A long, exposed helix offers a binder no deep pocket, only a narrow strip of nonpolar side chains bordered by charges. A binder has to cover that strip while accommodating the acids and lysines alongside it. This is the problem posed by the site on our target, phage minor structural protein GP20.

The target's sequence: MKKEMLIEMGIDEEKASKVMELYSEIIKNMVSKDELTTANNTITQLKETVKKFDGVDIEKLKKDVTDWETKYNTDILNIKKNNAVDMAIMQAKGKNTKAIKALIDMEKVTLKDDGTLEGLDIEGLKKSDSYLFDVETVKTEGTGFSGGSGFSDNDNINSIVANAMGVK

The starting design, a 76-residue helical minibinder: SGLFPKIIELLDEAIEIRREIQKLEKELDEKGYPDFSISNQIISLEERGVAILKEIKKLMEELEEEMKEEFEELNN

A model of the two together, with the target as the first chain:
Amino acid sequence: MKKEMLIEMGIDEEKASKVMELYSEIIKNMVSKDELTTANNTITQLKETVKKFDGVDIEKLKKDVTDWETKYNTDILNIKKNNAVDMAIMQAKGKNTKAIKALIDMEKVTLKDDGTLEGLDIEGLKKSDSYLFDVETVKTEGTGFSGGSGFSDNDNINSIVANAMGVK
Amino acid sequence: SGLFPKIIELLDEAIEIRREIQKLEKELDEKGYPDFSISNQIISLEERGVAILKEIKKLMEELEEEMKEEFEELNN
């Protein structure tokens, strides 16, 4: 609609200007209704989306799951290290694994990826606390164990650790 | 979608695994000497727990993408 069309119809310029103001207000109001309708639809969809996920704190849940995974991985490593140490103590004929482990600073003991222990000195413990270990006696009849001075293939700490971890 | 119910189901499984681990740990502690059969069972259960938690993280990423897509549809 143009102001000139209204003037051509015989409407004076002041009245034609007033009509154009009313027409513009009608058009503006129609655009505002479309925007309001769009906003209301958006609000409704947001409410439905929020309701679908209501009570879910995704970031807290992600953090809790990550903390659990870290705990399990830490527990796996600690159990594998403890098993390796326990096997080393048993191979050295320790009398009481719990008592001997109390003398070990486990934080200084590292289970390496190849299954070997680092920072464990069983031979030093046998010297300083020999009462905690069975003294290997000279074989009397060759009964039972290969109780000689160790095993030929060095079924030592490294071999024990590999078996405890289930490494091939 | 069915992502959230699946996440809850896996969390329940992870909790039951933790309960079984705690029972085996108590049994091992009460023995007072090594039992590698029990220790290996615990390791196996913890490895399964890790696998479940990784699947949960994957599903949570999918859930976040689903939420993001729904919000983008609202803006179009």

Nothing here is measured in a lab: every structure and outcome is a computed prediction. Each step makes one substitution in the template, meaning the best design so far, and the substitution is carried forward only if the variant ranks higher.

Binder L53, in the second helix, sits against target V65, W68, E69 and Y72. Is L53D a gain or a loss for binding? The prediction is a large loss. No reliable pose emerges, probably because burying a short, charged side chain among nonpolar groups and beside an acid is costly.

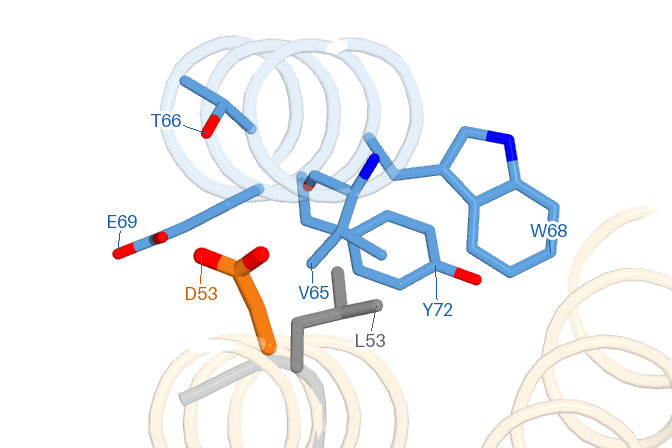
L53D is shown with the old side chain in gray, the new one in orange, and target V65, W68, E69 and Y72 in blue. Dashes in these pictures mark polar contacts in a single prediction; the discussion ignores those that don't recur across predictions.

Binder E64 touches target I58 and forms a salt bridge with K62, close to the like-charged E59. What would you predict for target engagement after E64T? Probably no change in modelled engagement. The pose shifts and threonine hydrogen-bonds to K62, so relief from repulsion may offset the lost salt bridge.

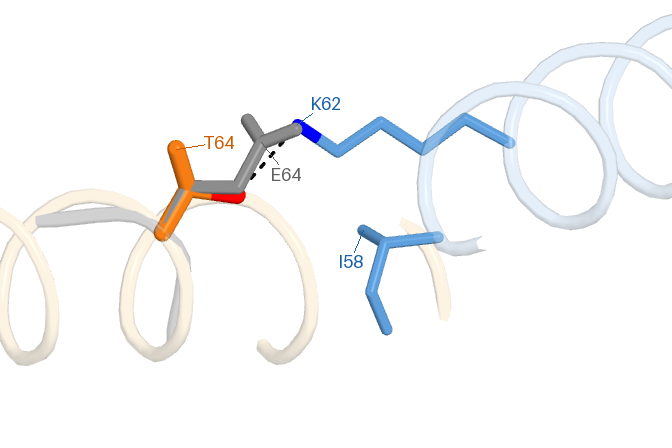
E64T beside target I58 and K62.

Binder V50 rests on target Y72. What happens to affinity with V50H? Predicted affinity falls. The binder can no longer be placed with confidence, perhaps because a larger, polar ring fits poorly where valine meets the tyrosine.

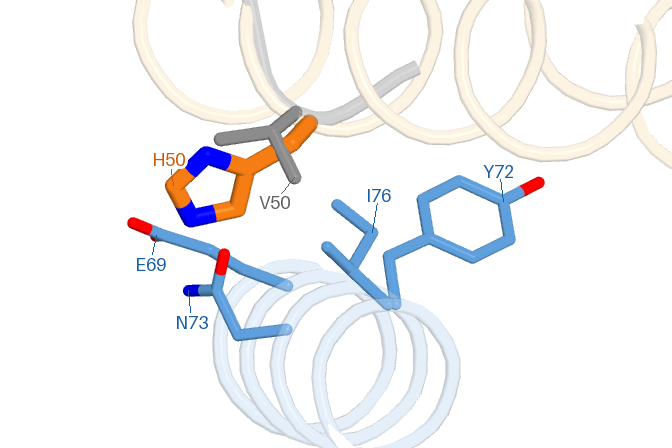
V50H with target E69, Y72, N73 and I76.

Early in the second helix, binder S39 hydrogen-bonds to target N83. Is S39H a gain or a loss, in your view? A large loss is predicted, with no dependable pose. Histidine can hydrogen-bond too, but is probably too bulky to reproduce serine's close approach.

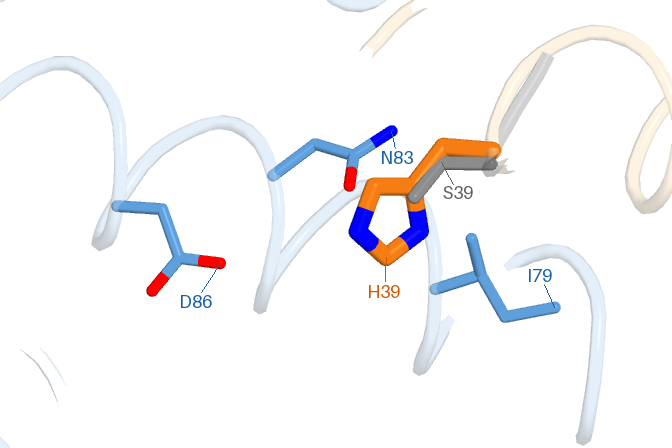
S39H with target I79, N83 and D86.

Binder K57 lies against target V65 and forms a salt bridge with E69. How does K57Q affect engagement? Engagement is predicted to strengthen, and this variant becomes the template. Glutamine keeps the V65 contact and hydrogen-bonds to E69. The pose shifts, bringing binder R18 onto target W68 and binder V50 onto target E69, while some contacts made by binder F4, I15 and E46 lapse. The benefit may come from this overall reseating.

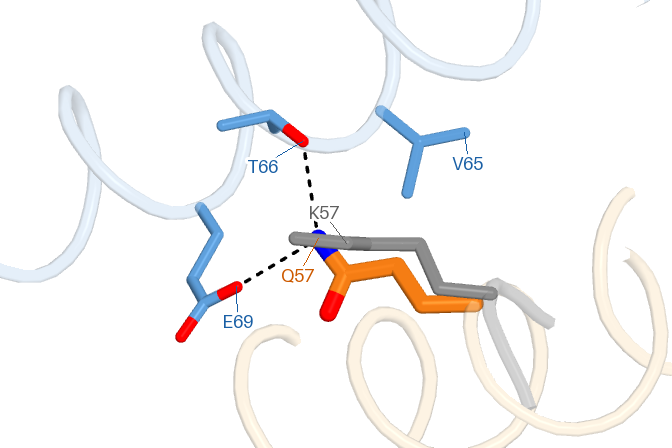
K57Q with target V65, T66 and E69.

Binder P34, in the loop between the helices, touches target D86 and T97. What happens to affinity with P34N? Computed affinity falls sharply. The binder adopts a different pose, in which asparagine makes no lasting contact. Proline's rigid ring probably both shapes the loop and supplies a packing surface.

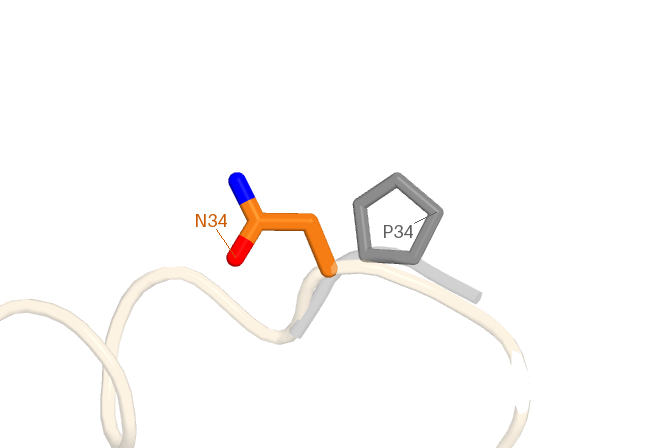
A close-up of P34N on the binder.

Binder K54 leans on target E69. Would you call K54N a gain or a loss? Seemingly neither; the prediction is a wash. Asparagine has no consistent partner and the pose is different, so the contacts do not explain the unchanged ranking.

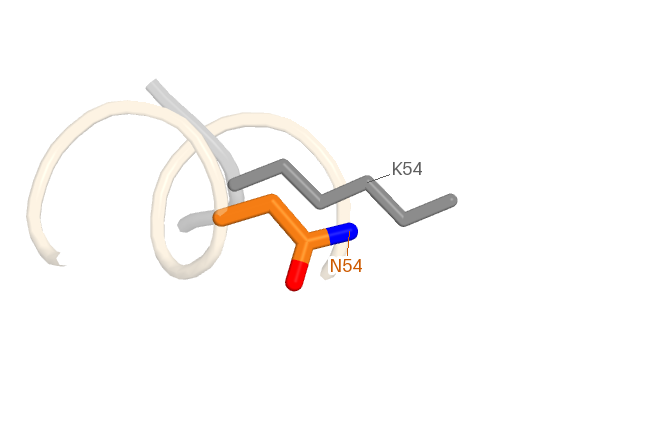
A close-up of K54N on the binder.

Binder F36 spreads across target N83, D86, M87 and M90. What does F36E mean for engagement? Weaker engagement is expected. The binder sits differently, and glutamate finds no stable contact. An acid probably covers the two methionines poorly and may be repelled by D86.

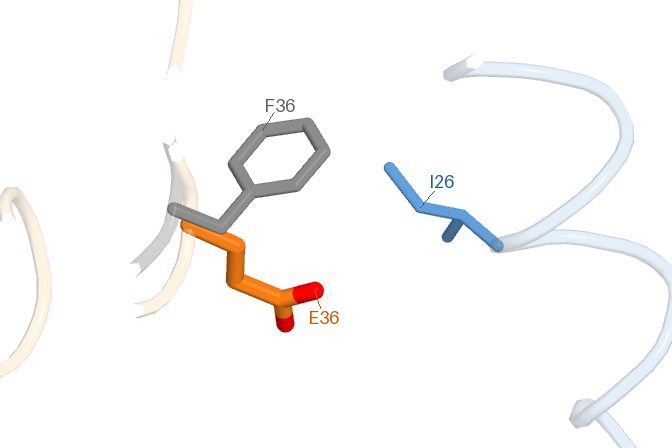
F36E with target I26.

In the template, binder V50 meets both E69 and Y72 of the target. How does affinity respond to V50Q? Predicted affinity falls steeply. In a different pose, glutamine only grazes target K52. As with histidine, a larger and more polar side chain seems ill suited here.

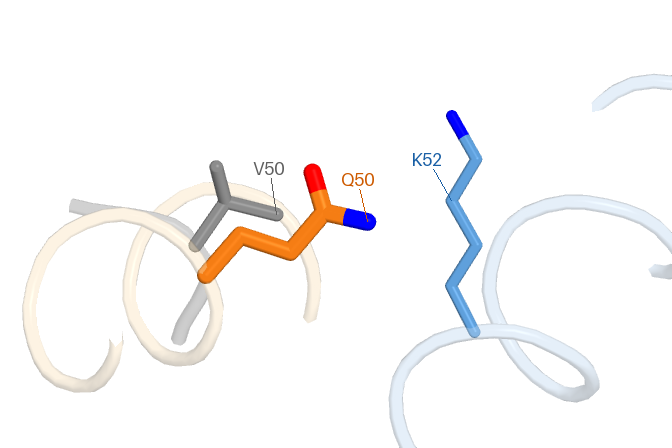
V50Q with target K52.

Binder E64 still pairs with target K62, near E59. Is E64Q a gain or a loss? Neither, as modelled. Glutamine touches target I58 and hydrogen-bonds to K62, which suggests, together with threonine, that a neutral polar group serves about as well as a charge.

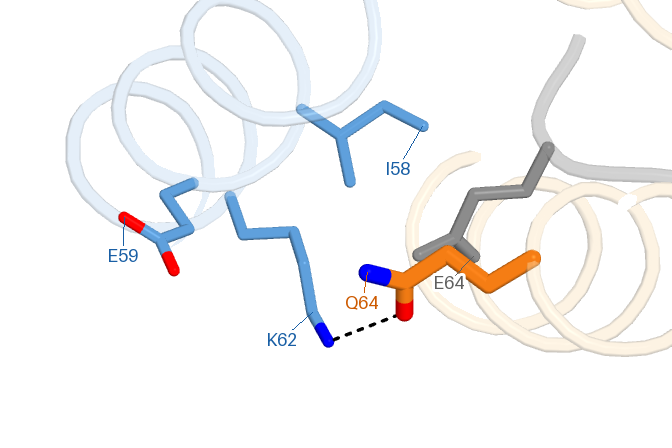
E64Q with target I58, E59 and K62.

Binder L53 remains nestled among target V65, W68, E69 and Y72. What would you predict for L53V? Much weaker engagement is computed, without a trustworthy pose. Nonpolar character alone seems insufficient: valine, like aspartate, probably cannot fill leucine's space, and it is also less favorable in a helix.

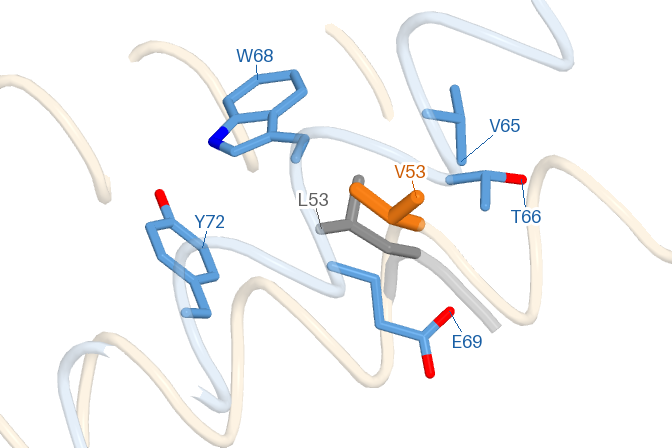
L53V with target V65, W68, E69 and Y72.

Binder Q57 touches target V65 and hydrogen-bonds to E69. What happens to affinity with Q57Y? Predicted affinity rises, making this variant the template. The pose shifts and tyrosine lies against target K62, while binder M60 replaces I56 on target V65. An aromatic ring along lysine's hydrocarbon stem may be worth more than either earlier polar link to E69.

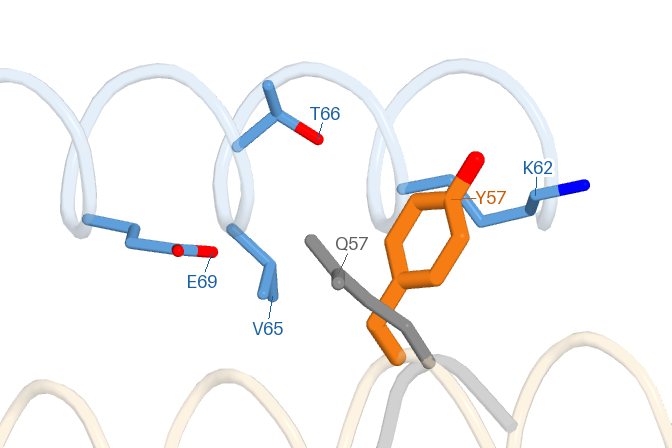
Q57Y with target K62, V65, T66 and E69.

Binder G49 just brushes target Y72. Is G49F a gain or a loss? A large loss is predicted. The binder takes another pose, with phenylalanine against the target's own V50 and I58. There is probably no room for a ring where glycine passes Y72.

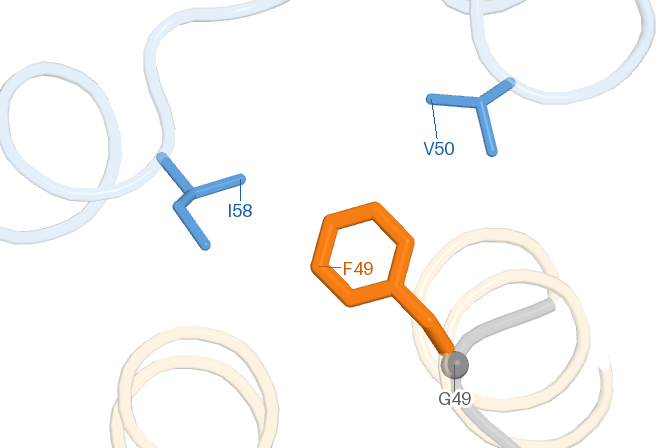
G49F with target V50 and I58.

Binder L63 makes only glancing contact with target F53 and I58. How does L63Y affect engagement? Essentially no change is expected. Tyrosine settles on I58 in a shifted pose, suggesting an edge position that accepts a ring without rewarding it.

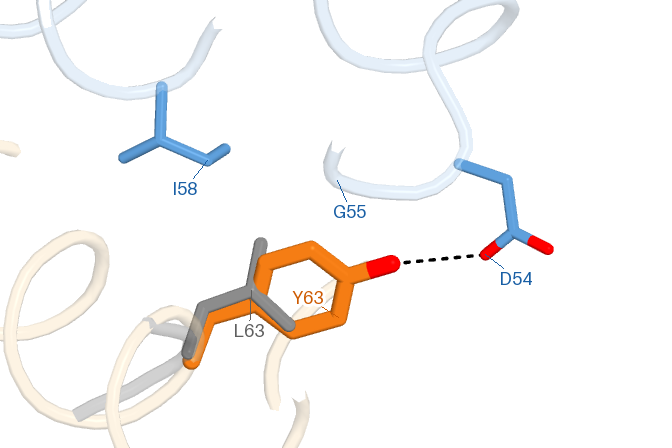
L63Y with target D54, G55 and I58.

Binder M60 fits among target I58, L61, K62 and V65. Where does affinity go with M60W? Modelled affinity falls a long way. Tryptophan keeps those partners except V65, but binder I21, V50 and Y57 lose touch with target Y72, E69 and K62, respectively. Although binder L74 now reaches target T42, the rigid ring probably pries apart surfaces that flexible methionine lets close.

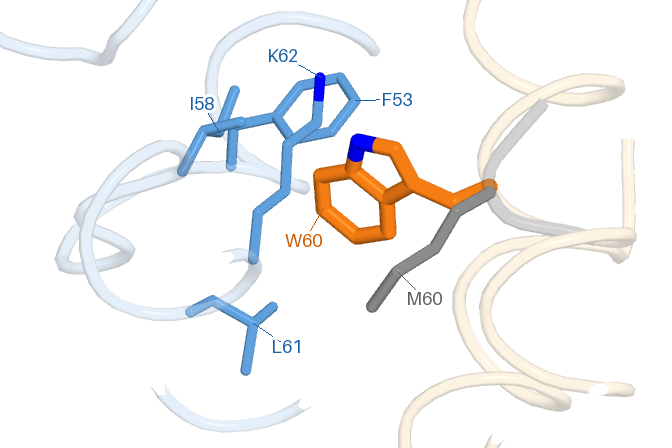
M60W with target F53, I58, L61 and K62.

Binder E46 lies along target Y72, D75 and I76, its negative charge near that of D75. Is E46A a gain or a loss? The prediction is a loss. The pose shifts and alanine reaches only I76. Giving up the long side chain's packing apparently costs more than removing the repulsion saves.

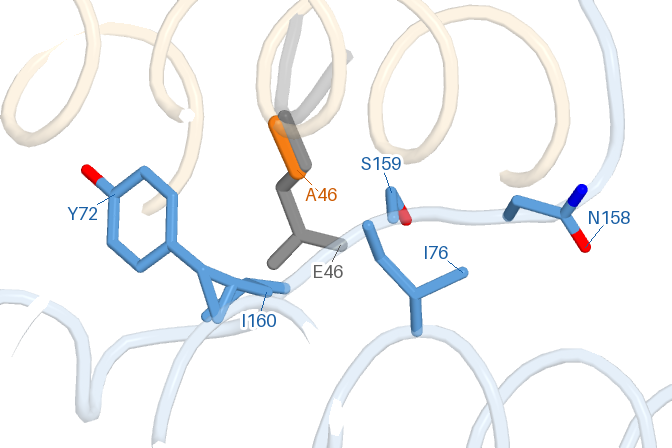
E46A with target Y72, I76, N158, S159 and I160.

With binder E46 still against target Y72, D75 and I76, what would you predict for E46K? Stronger engagement is computed, and the variant becomes the template. Lysine keeps that packing and forms a salt bridge with D75, though it sits near the like-charged target K71. Elsewhere, binder E25 is no longer near D75, and binder I42 leaves target I79. Given the alanine result, the likely advantage is length combined with a complementary charge.

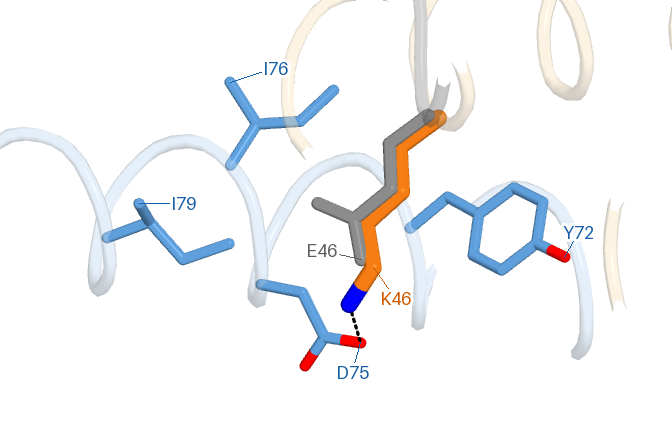
E46K with target Y72, D75, I76 and I79.

Binder I15, in the first helix, scarcely reaches target W68. What happens to affinity with I15L? Predicted affinity holds steady, so the template stays. Leucine makes fuller contact with W68, but perhaps adds little to a ring that other binder residues already cover.

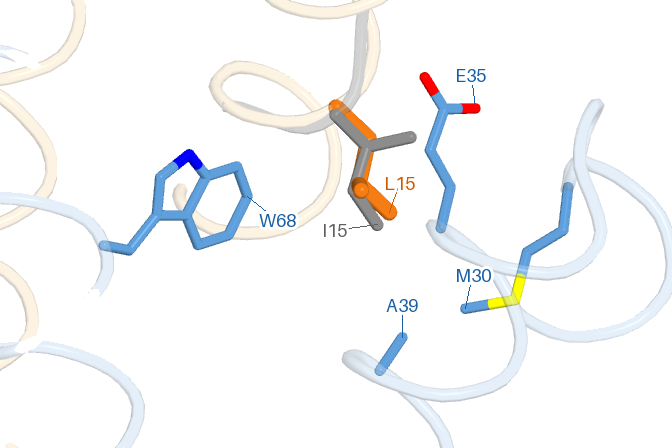
I15L with target M30, E35, A39 and W68.

The best design of the series is E46K+K57Y relative to the start. It ranks far above the starting design and has a confidently predicted interface.

Its sequence: SGLFPKIIELLDEAIEIRREIQKLEKELDEKGYPDFSISNQIISLKERGVAILKEIYKLMEELEEEMKEEFEELNN

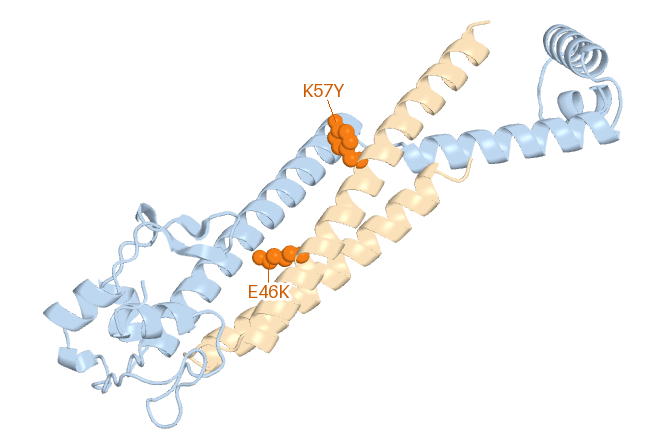
The whole final complex, with the target in pale blue, the binder in pale orange, and the E46K+K57Y side chains as orange spheres.

The predictions favor a binder whose second helix follows the target's nonpolar strip with closely sized side chains. At the center, they prefer leucine at binder position 53 against target V65, W68 and Y72, compact valine at 50, and flexible methionine at 60. Near the loop, they prefer proline at 34, phenylalanine at 36 over the target's methionines, and a small hydrogen-bonding serine at 39 facing target N83.

Along the charged border, the best options tried are lysine at binder position 46, paired with target D75, and tyrosine at 57, against target K62. Binder positions 15, 54, 63 and 64 tolerate the substitutions tested without a predicted gain. The predictions argue against extra bulk at 39, 49 or 60, larger polar groups at 50, an acid at 36 or 53, asparagine at 34, and trimming the side chain at 46 or 53.